Researcher: The binder covers a mostly β-strand face of the target, edged by loops and a short helix. The target is the twin-arginine translocation pathway signal protein from Hyphomicrobiales, possibly just one domain.

Target: MTSRRVVLGAIGIAVAMAGGGPAHAEWRVRELQESSGSGPAIEMSYRSSGERLTMLCSAGAAFVSFAPGYRLPEVPGGIFEGHYSVDNGPLKPIRWRVTQFSAFVTARFAELFLADIAGAAQVFIKFPAVEQTYDVTPLAHHARQLKAVCRLGS

Starting minibinder: MSKLIKDAFENPGSFDQKKMKKEIRKYLKTEEEIKAVQKQLDKIAEELEEELEEEDEEEESEEERKKFYILAILYNFLDKRIEELEE

Predicted structure:
């Protein structure tokens, strides 16, 4: 037996700083009808321990945002390069526009990102100060709809 | 262009994305102009985020959701406009 059996229940309070919470059960999917007649929109959001990852598709527009639950240290209004990996694959670049509390993936990368994770099991997202892995298996049920609404490439 | 963006968020139910796309191509001819509108959108996004933090998920209004939707569309159009100018 090794000592890596960490008494981690005792650290339950301290683990909250590490971004605990259910890795695969907190996705919400909302299907919306656009009142302007643009067709349906789909919103998928993940919430855990104050973090929020939100994805929105409508009429070929793709939008991805990340809110870590605290003020971002980067300069608001800047474009920031990060990385992501799908299912332990190679790191891929992704660009974010940063505000005070959120980062918004730029439109081209939002399309690529959504296409990659539609049908994947997990995605690792890396900012300079934040690294996080998300269980995206719940999205597999919606992968077909996501691709259709965002007009994600083939 | 500043007023057109502001009006979209003040009256989200009347947002016409086809018209907005045409206006962006008509008026925004330089990266500097596009970045100014992106900066306006960044401020609007912050205000929306502060409103969402104050509300429960159950009480998120359809109007607030439409504003988030408009935000996503506008960021998309502006990013694509920059790509058009860089080719």
């Amino acid at each position: 037996m090794t000592s890596r059996r960490v008494v981690l229940g005792a650290i339950g309070i301290a683990v909250a700083m590490a971004g605990g919470g259910p890795a695969h059960a907190e996705w919400r999917v909302r299907e919306l009808q656009e009142s302007s007649g643009s067709g349906p929109a789909i919103e998928m959001s993940y919430r855990s321990s104050g973090e929020r990852l939100t994805m929105l598709c409508s009429a070929g527009a793709a939008f991805v945002s990340f809110a870590p639950g605290y003020r971002l240290p980067e300069v608001p209004g800047g474009i920031f390069e990060g990385h992501y990996s799908v299912d332990n694959g190679p790191l891929k670049p992704i660009r974010w526009r940063v505000t005070q509390f959120s980062a918004f993936v730029t439109a081209r990368f939002a399309e690529l990102f959504l296409a990659d994770i539609a049908g994947a099991a997990q995605v690792f997202i890396k900012f300079p100060a934040v690294e996080q892995t998300y269980d995206v298996t719940p999205l597999a049920h919606h992968a077909r709809q996501l691709k259709a609404v965002c007009r994600l490439g083939s | 262009m500043s007023k057109l963006i502001k009006d979209a968020f003040e009256n989200p139910g009347s947002f016409d994305q086809k018209k907005m796309k045409k206006e962006i191509r008509k008026y925004l001819k330089t990266e500097e102009e596009i970045k100014a509108v992106q900066k306006q959108l960044d401020k609007i996004a912050e205000e929306l985020e502060e409103e969402l933090e104050e509300e429960d998920e159950e009480e998120e209004s359809e109007e607030e959701r439409k504003k988030f939707y408009i935000l996503a569309i506008l960021y998309n159009f502006l990013d694509k406009r920059i790509e058009e100018l860089e080719e």

Modeller: Every structure and binding outcome here is computed, and none is measured.

Researcher: The first candidate is E58D, at a binder loop position with no lasting target contact.

Modeller: The swap is predicted to be harmless. Asp58 is equally unengaged, so the parent sequence stays.

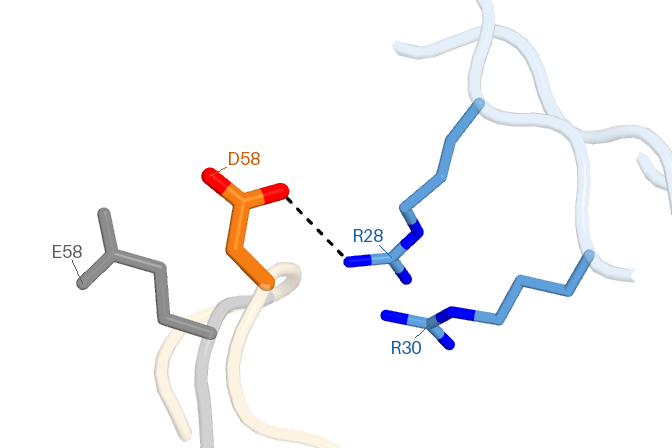
E58D near Arg28 and Arg30, with the old side chain gray, the new one orange and target residues blue. Only one of the repeated predictions is pictured each time, with dashes for its possible hydrogen bonds; the text goes by what most predictions agree on, which may be fewer bonds.

Researcher: What about A45V/E46G/E50Q in binder helix 3? Only Glu46 reaches the target, grazing Gln100.

Modeller: Predicted binding is about the same. The binder shifts, Val45 meets target Thr99 and Gly46 touches nothing, perhaps an even trade. The swaps are dropped.

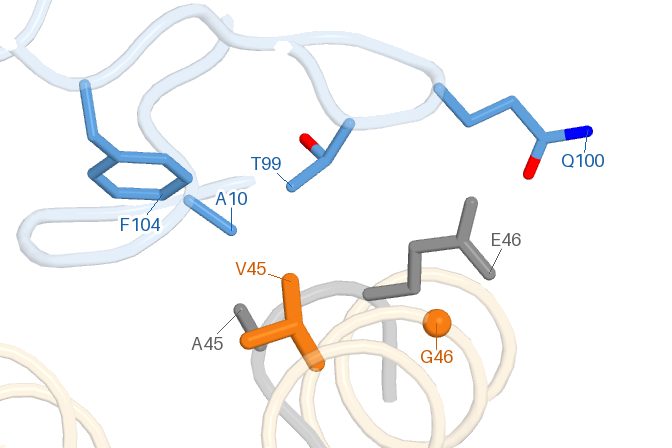
E46G and A45V near target Thr99, Gln100 and Phe104.

Researcher: And F68Q/N76D/D79I in helix 4? Phe68 rests on target Phe63, Asn76 on Ala61 and Ala107, and Asp79 on Thr106 and Ala107, hydrogen-bonding to the latter's backbone.

Modeller: Predicted binding is far weaker, with no reliable placement of the binder. Losing an aromatic contact and a hydrogen bond while adding charge could all contribute.

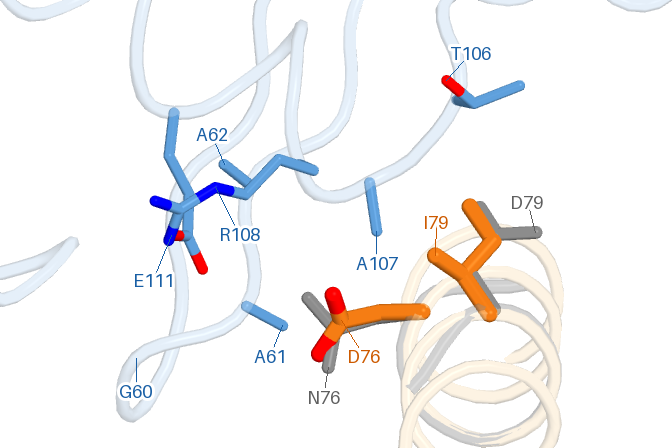
N76D and D79I overlaid on the parent's pose, near target Ala61, Thr106 and Ala107.

Researcher: D16L replaces a binder loop residue that stays clear of the target.

Modeller: The modelled interaction holds level. Leu16 also stays clear. As the binder moves, its Ser14 hydrogen-bonds to target Gly37, but its Asn76 leaves Ala107. The parent sequence stands.

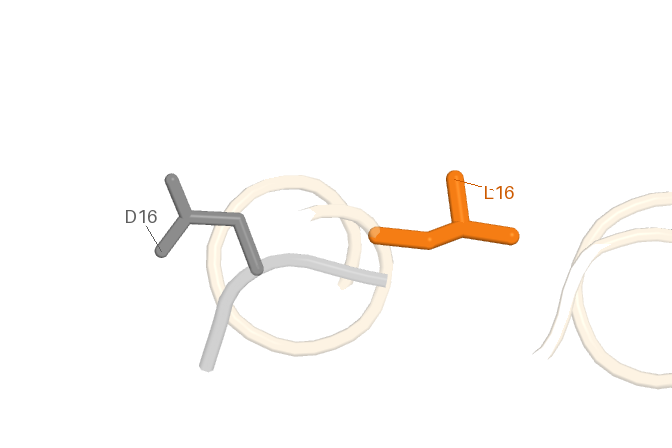
The D16L site on the binder.

Researcher: How does E46I/F68M/A72S fare? Glu46 brushes target Gln100, while Phe68 and Ala72 lie against Phe63.

Modeller: It is predicted to be harmless, but isn't kept. In an altered pose, Ile46 contacts target Pro76 and Gln100, Ser72 retains Phe63, and Met68 only skims Phe104. Gains may offset losses.

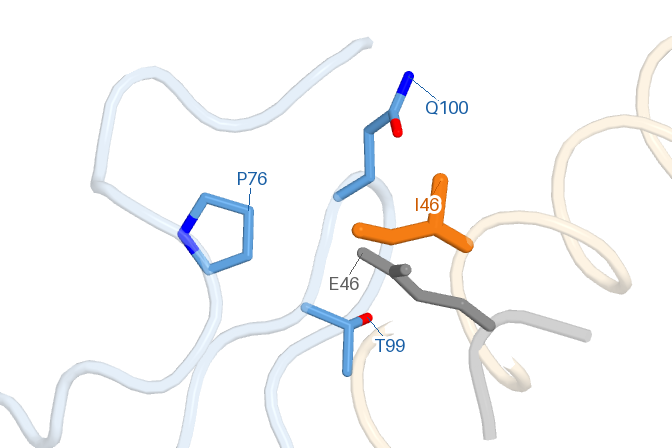
E46I beside target Pro76, Thr99 and Gln100.

Researcher: Next is Q38E/E53M/E57P. Gln38 hydrogen-bonds to target Arg97, Glu53 is free, and the loop's Glu57 forms salt bridges with Arg28, Arg47 and Arg52.

Modeller: Predicted binding is stronger, and this becomes the parent sequence. Met53 settles against target Phe101, Pro57 against Arg47, and Glu38 has no stable partner. Nonpolar contact may outweigh exposed salt bridges, though no swap can be credited alone.

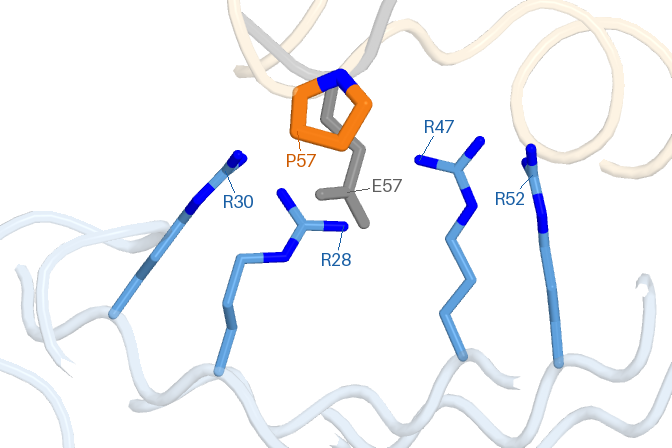
E57P among target Arg28, Arg30, Arg47 and Arg52.

Researcher: What does F15Y do? The backbone of binder Phe15 hydrogen-bonds to target Ser36.

Modeller: The modelled interaction gets weaker. Tyr15 only grazes target Ser35 and Ser36, and binder Gln17 leaves target Ser38. The added hydroxyl may unsettle this binder loop.

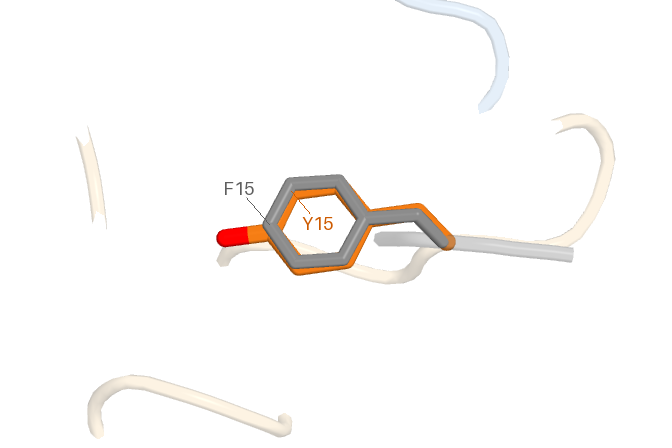
The F15Y site, with the parent overlaid on the new pose.

Researcher: And L48W? Leu48, in helix 3, sits against target Phe63 and Phe104.

Modeller: That is predicted to be harmful. The binder is displaced, Trp48 finds no lasting contact, and Pro57 loses target Arg47. Tryptophan is probably too bulky for the space leucine fills.

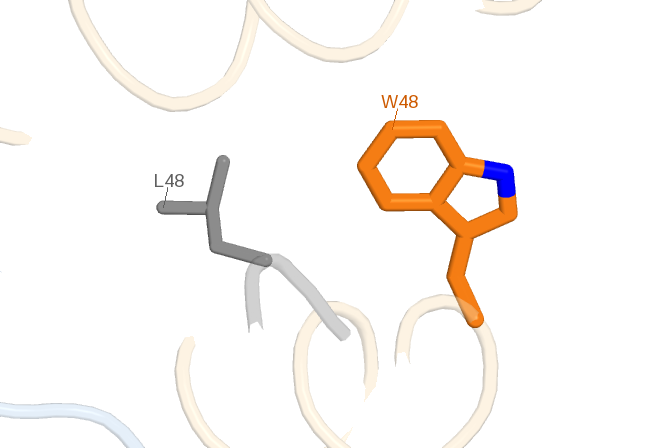
The L48W site, with the parent overlaid on the new pose.

Researcher: Consider D16L/E58D/K66Q. Asp16 now skims target Ser36, and the others are unengaged.

Modeller: Predicted binding is weaker. Asp58 pairs with target Arg28 and Gln66 hydrogen-bonds to Ser35, but the binder moves, breaking hydrogen bonds from its Gln17 to target Ser58 and its Glu49 to Thr99. The new contacts apparently don't compensate.

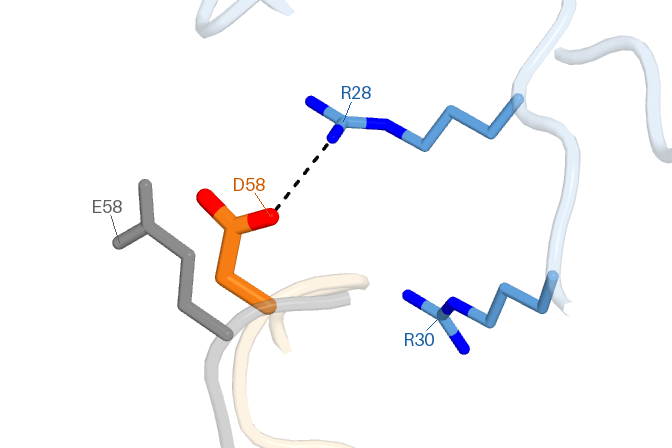
E58D near target Arg28 and Arg30, with the parent overlaid.

Researcher: What of L41V/E55G/P57I? Leu41 leans on target Arg97, Glu55 brushes Arg47 and Arg52, and Pro57 meets Arg47.

Modeller: The modelled interaction changes little. Those contacts fade or vanish, while binder Ile73 reaches target Leu56 in a new pose, possibly compensating. The parent sequence remains.

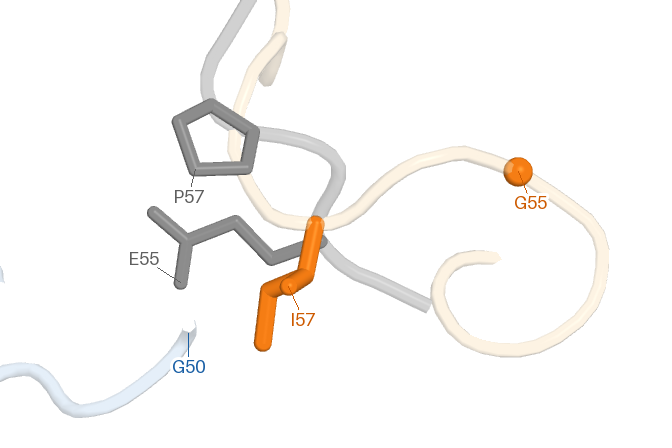
P57I and E55G near target Gly50, with the parent overlaid.

Researcher: Then D42E/N76F/D79W. Both aspartates pair with target Arg97, while Asn76 and Asp79 hydrogen-bond to the backbone of Ala62 and Ala107, respectively.

Modeller: Predicted binding is much weaker. Glu42 meets target Thr99, Phe76 covers Ala61, Ala62 and Ala107, and Trp79 contacts Arg97 and Phe104. But the old polar bonds disappear, and binder Glu49 loses Thr99 and Phe101. The large rings may push the binder out of position.

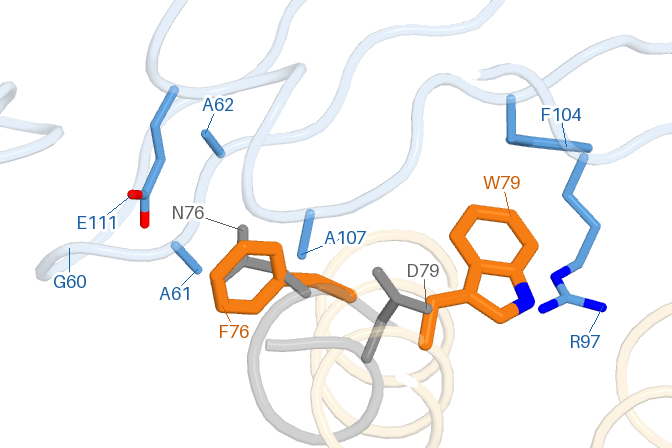
D79W and N76F near target Ala61, Arg97, Phe104 and Ala107.

Researcher: How about D42E/E58W/Y75F? Asp42 pairs with target Arg97, Glu58 is free, and Tyr75 contacts Arg97 and Phe104, hydrogen-bonding to the latter's backbone.

Modeller: Together they are predicted to be harmless, and aren't retained. The binder resettles with Glu42 against target Gly77, Trp58 against Arg28 and Arg47, and Phe75 against Arg97, Thr99 and Phe104. Extra packing may balance the lost polar bonds.

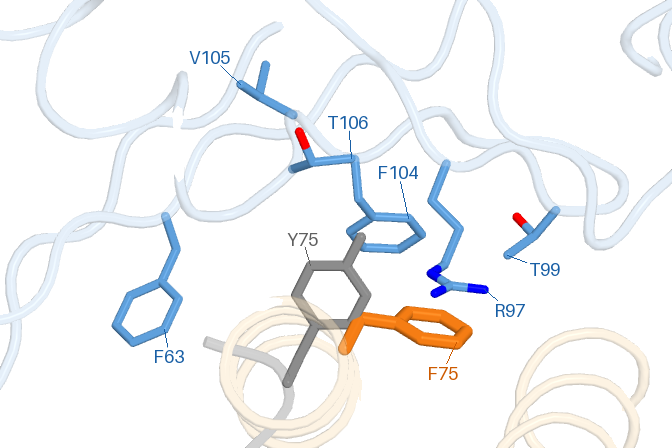
Y75F near target Arg97, Thr99 and Phe104.

Researcher: K66Q/I70A/D79S lies in helix 4. Only Asp79 engages the target, at Arg97, Thr106 and Ala107.

Modeller: The modelled interaction gets stronger, making this the parent sequence. Ser79 keeps the hydrogen bond to Ala107's backbone, and binder Glu83 now reaches Thr106 and Ala107. Gln66 and Ala70 touch nothing, so the smaller serine plausibly helps, though it isn't isolated here.

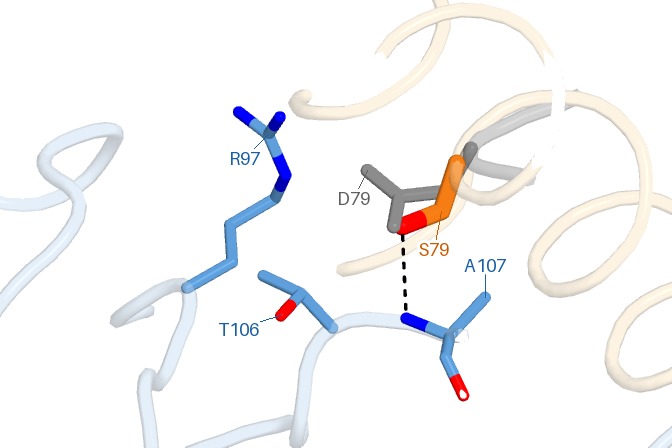
D79S beside target Arg97, Thr106 and Ala107.

Researcher: What happens with E49K? Glu49 hydrogen-bonds to target Thr99 and Ser102, and to the backbone of Phe101 and Ser102.

Modeller: The swap is predicted to be harmful. Lys49 still lies against Phe101 and Ser102, but without those bonds. This loop probably needs an acceptor, which lysine's side chain cannot supply.

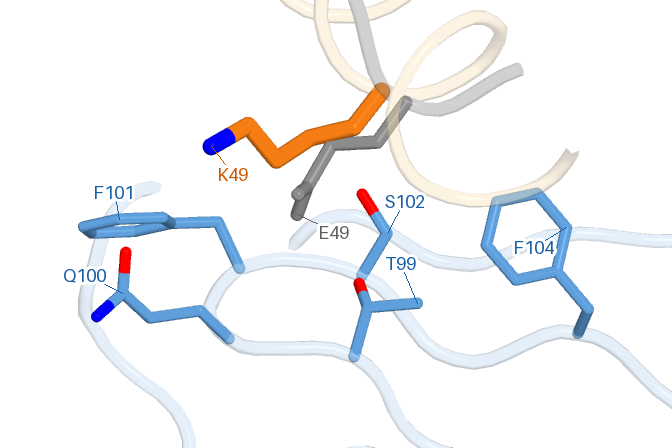
E49K at target Thr99, Phe101 and Ser102.

Researcher: And S79D alone? Ser79 rests against target Ala107 and bonds to its backbone.

Modeller: Predicted binding is weaker, so serine is favored here. Asp79 keeps that bond and pairs with target Arg97, but the pose changes and binder Leu41 and Asp42 lose that arginine. The aspartates may compete for it.

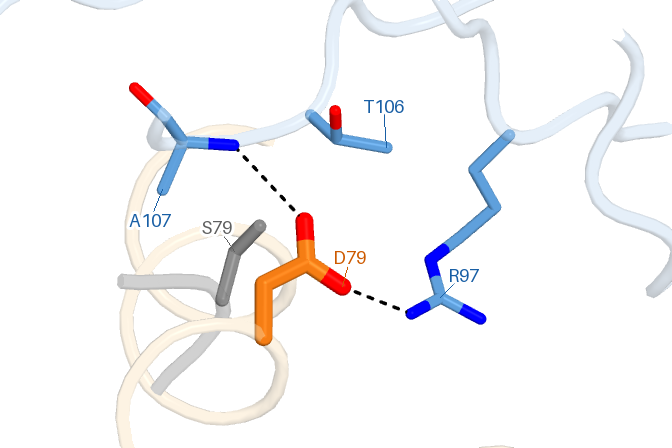
S79D beside target Arg97, Thr106 and Ala107.

Researcher: E33N changes a helix 3 residue with no persistent target contact.

Modeller: It is predicted to be helpful and joins the parent sequence. Asn33 doesn't engage the target either, and binder Ile73 leaves Ala61, so the contacts don't explain the gain.

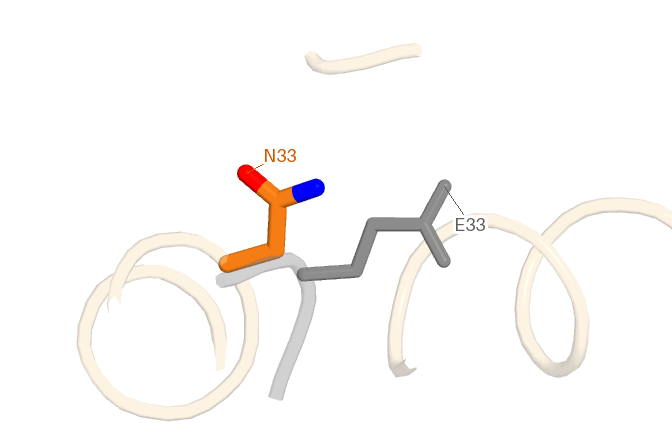
The E33N site on the binder.

Researcher: What about D16L/E58D/N76V? Only Asn76 touches the target, at Ala61 and through a hydrogen bond to Ala62's backbone.

Modeller: Predicted binding is essentially unchanged, so these aren't adopted. Valine contacts target Ala61 and Phe63, perhaps replacing the hydrogen bond with compact nonpolar packing.

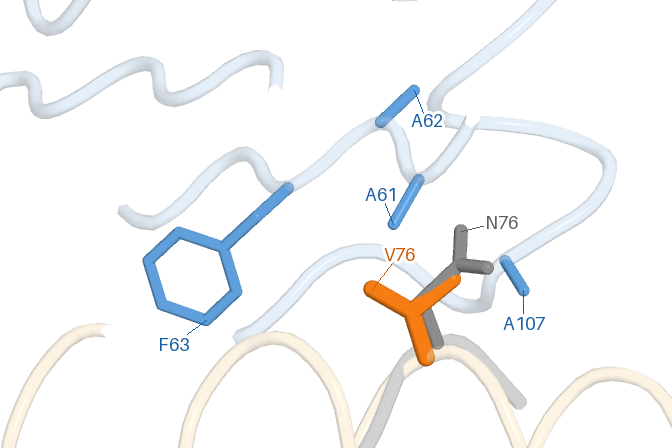
N76V near target Ala61, Ala62, Phe63 and Ala107.

Researcher: Which design comes out best?

Modeller: The one carrying E33N/Q38E/E53M/E57P/K66Q/I70A/D79S. Its predicted binding is far stronger than the starting design's, with a confidently modelled interface.

Final sequence: MSKLIKDAFENPGSFDQKKMKKEIRKYLKTEENIKAVEKQLDKIAEELEEELMEEDPEEESEEERQKFYALAILYNFLSKRIEELEE

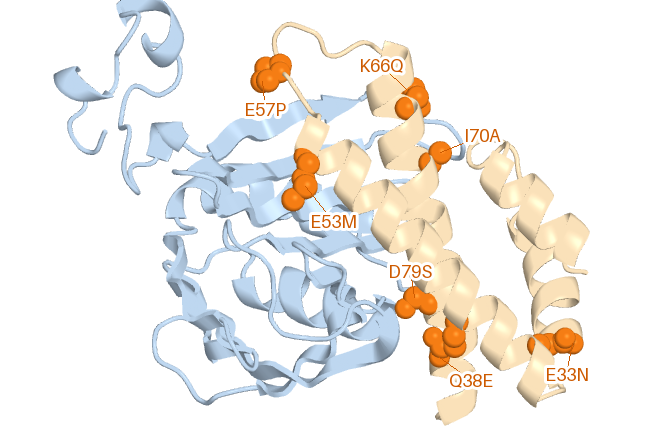
The final complex, with the target pale blue, the binder pale orange and changed side chains as orange spheres.

Researcher: So what does this target want from a binder?

Modeller: The predictions favor nonpolar cover for target Phe63 and Phe104, supplied by binder Leu48, Leu52, Phe68, Ala72 and Tyr75, with binder Tyr69 against target Leu56. Around that core, they favor a hydrogen-bond acceptor like Glu49 for the target's Thr99–Ser102 loop, and binder Glu38 and Asp42 for target Arg97. A small polar Ser79, accompanied by Glu83, suits the target backbone at Ala107, while binder position 76 accommodates compact asparagine or valine.

They disfavor tryptophan at binder position 48, lysine at 49, tyrosine at 15 and aspartate at 79. Large rings at 76 and 79 also look risky, though that evidence comes only from combined swaps.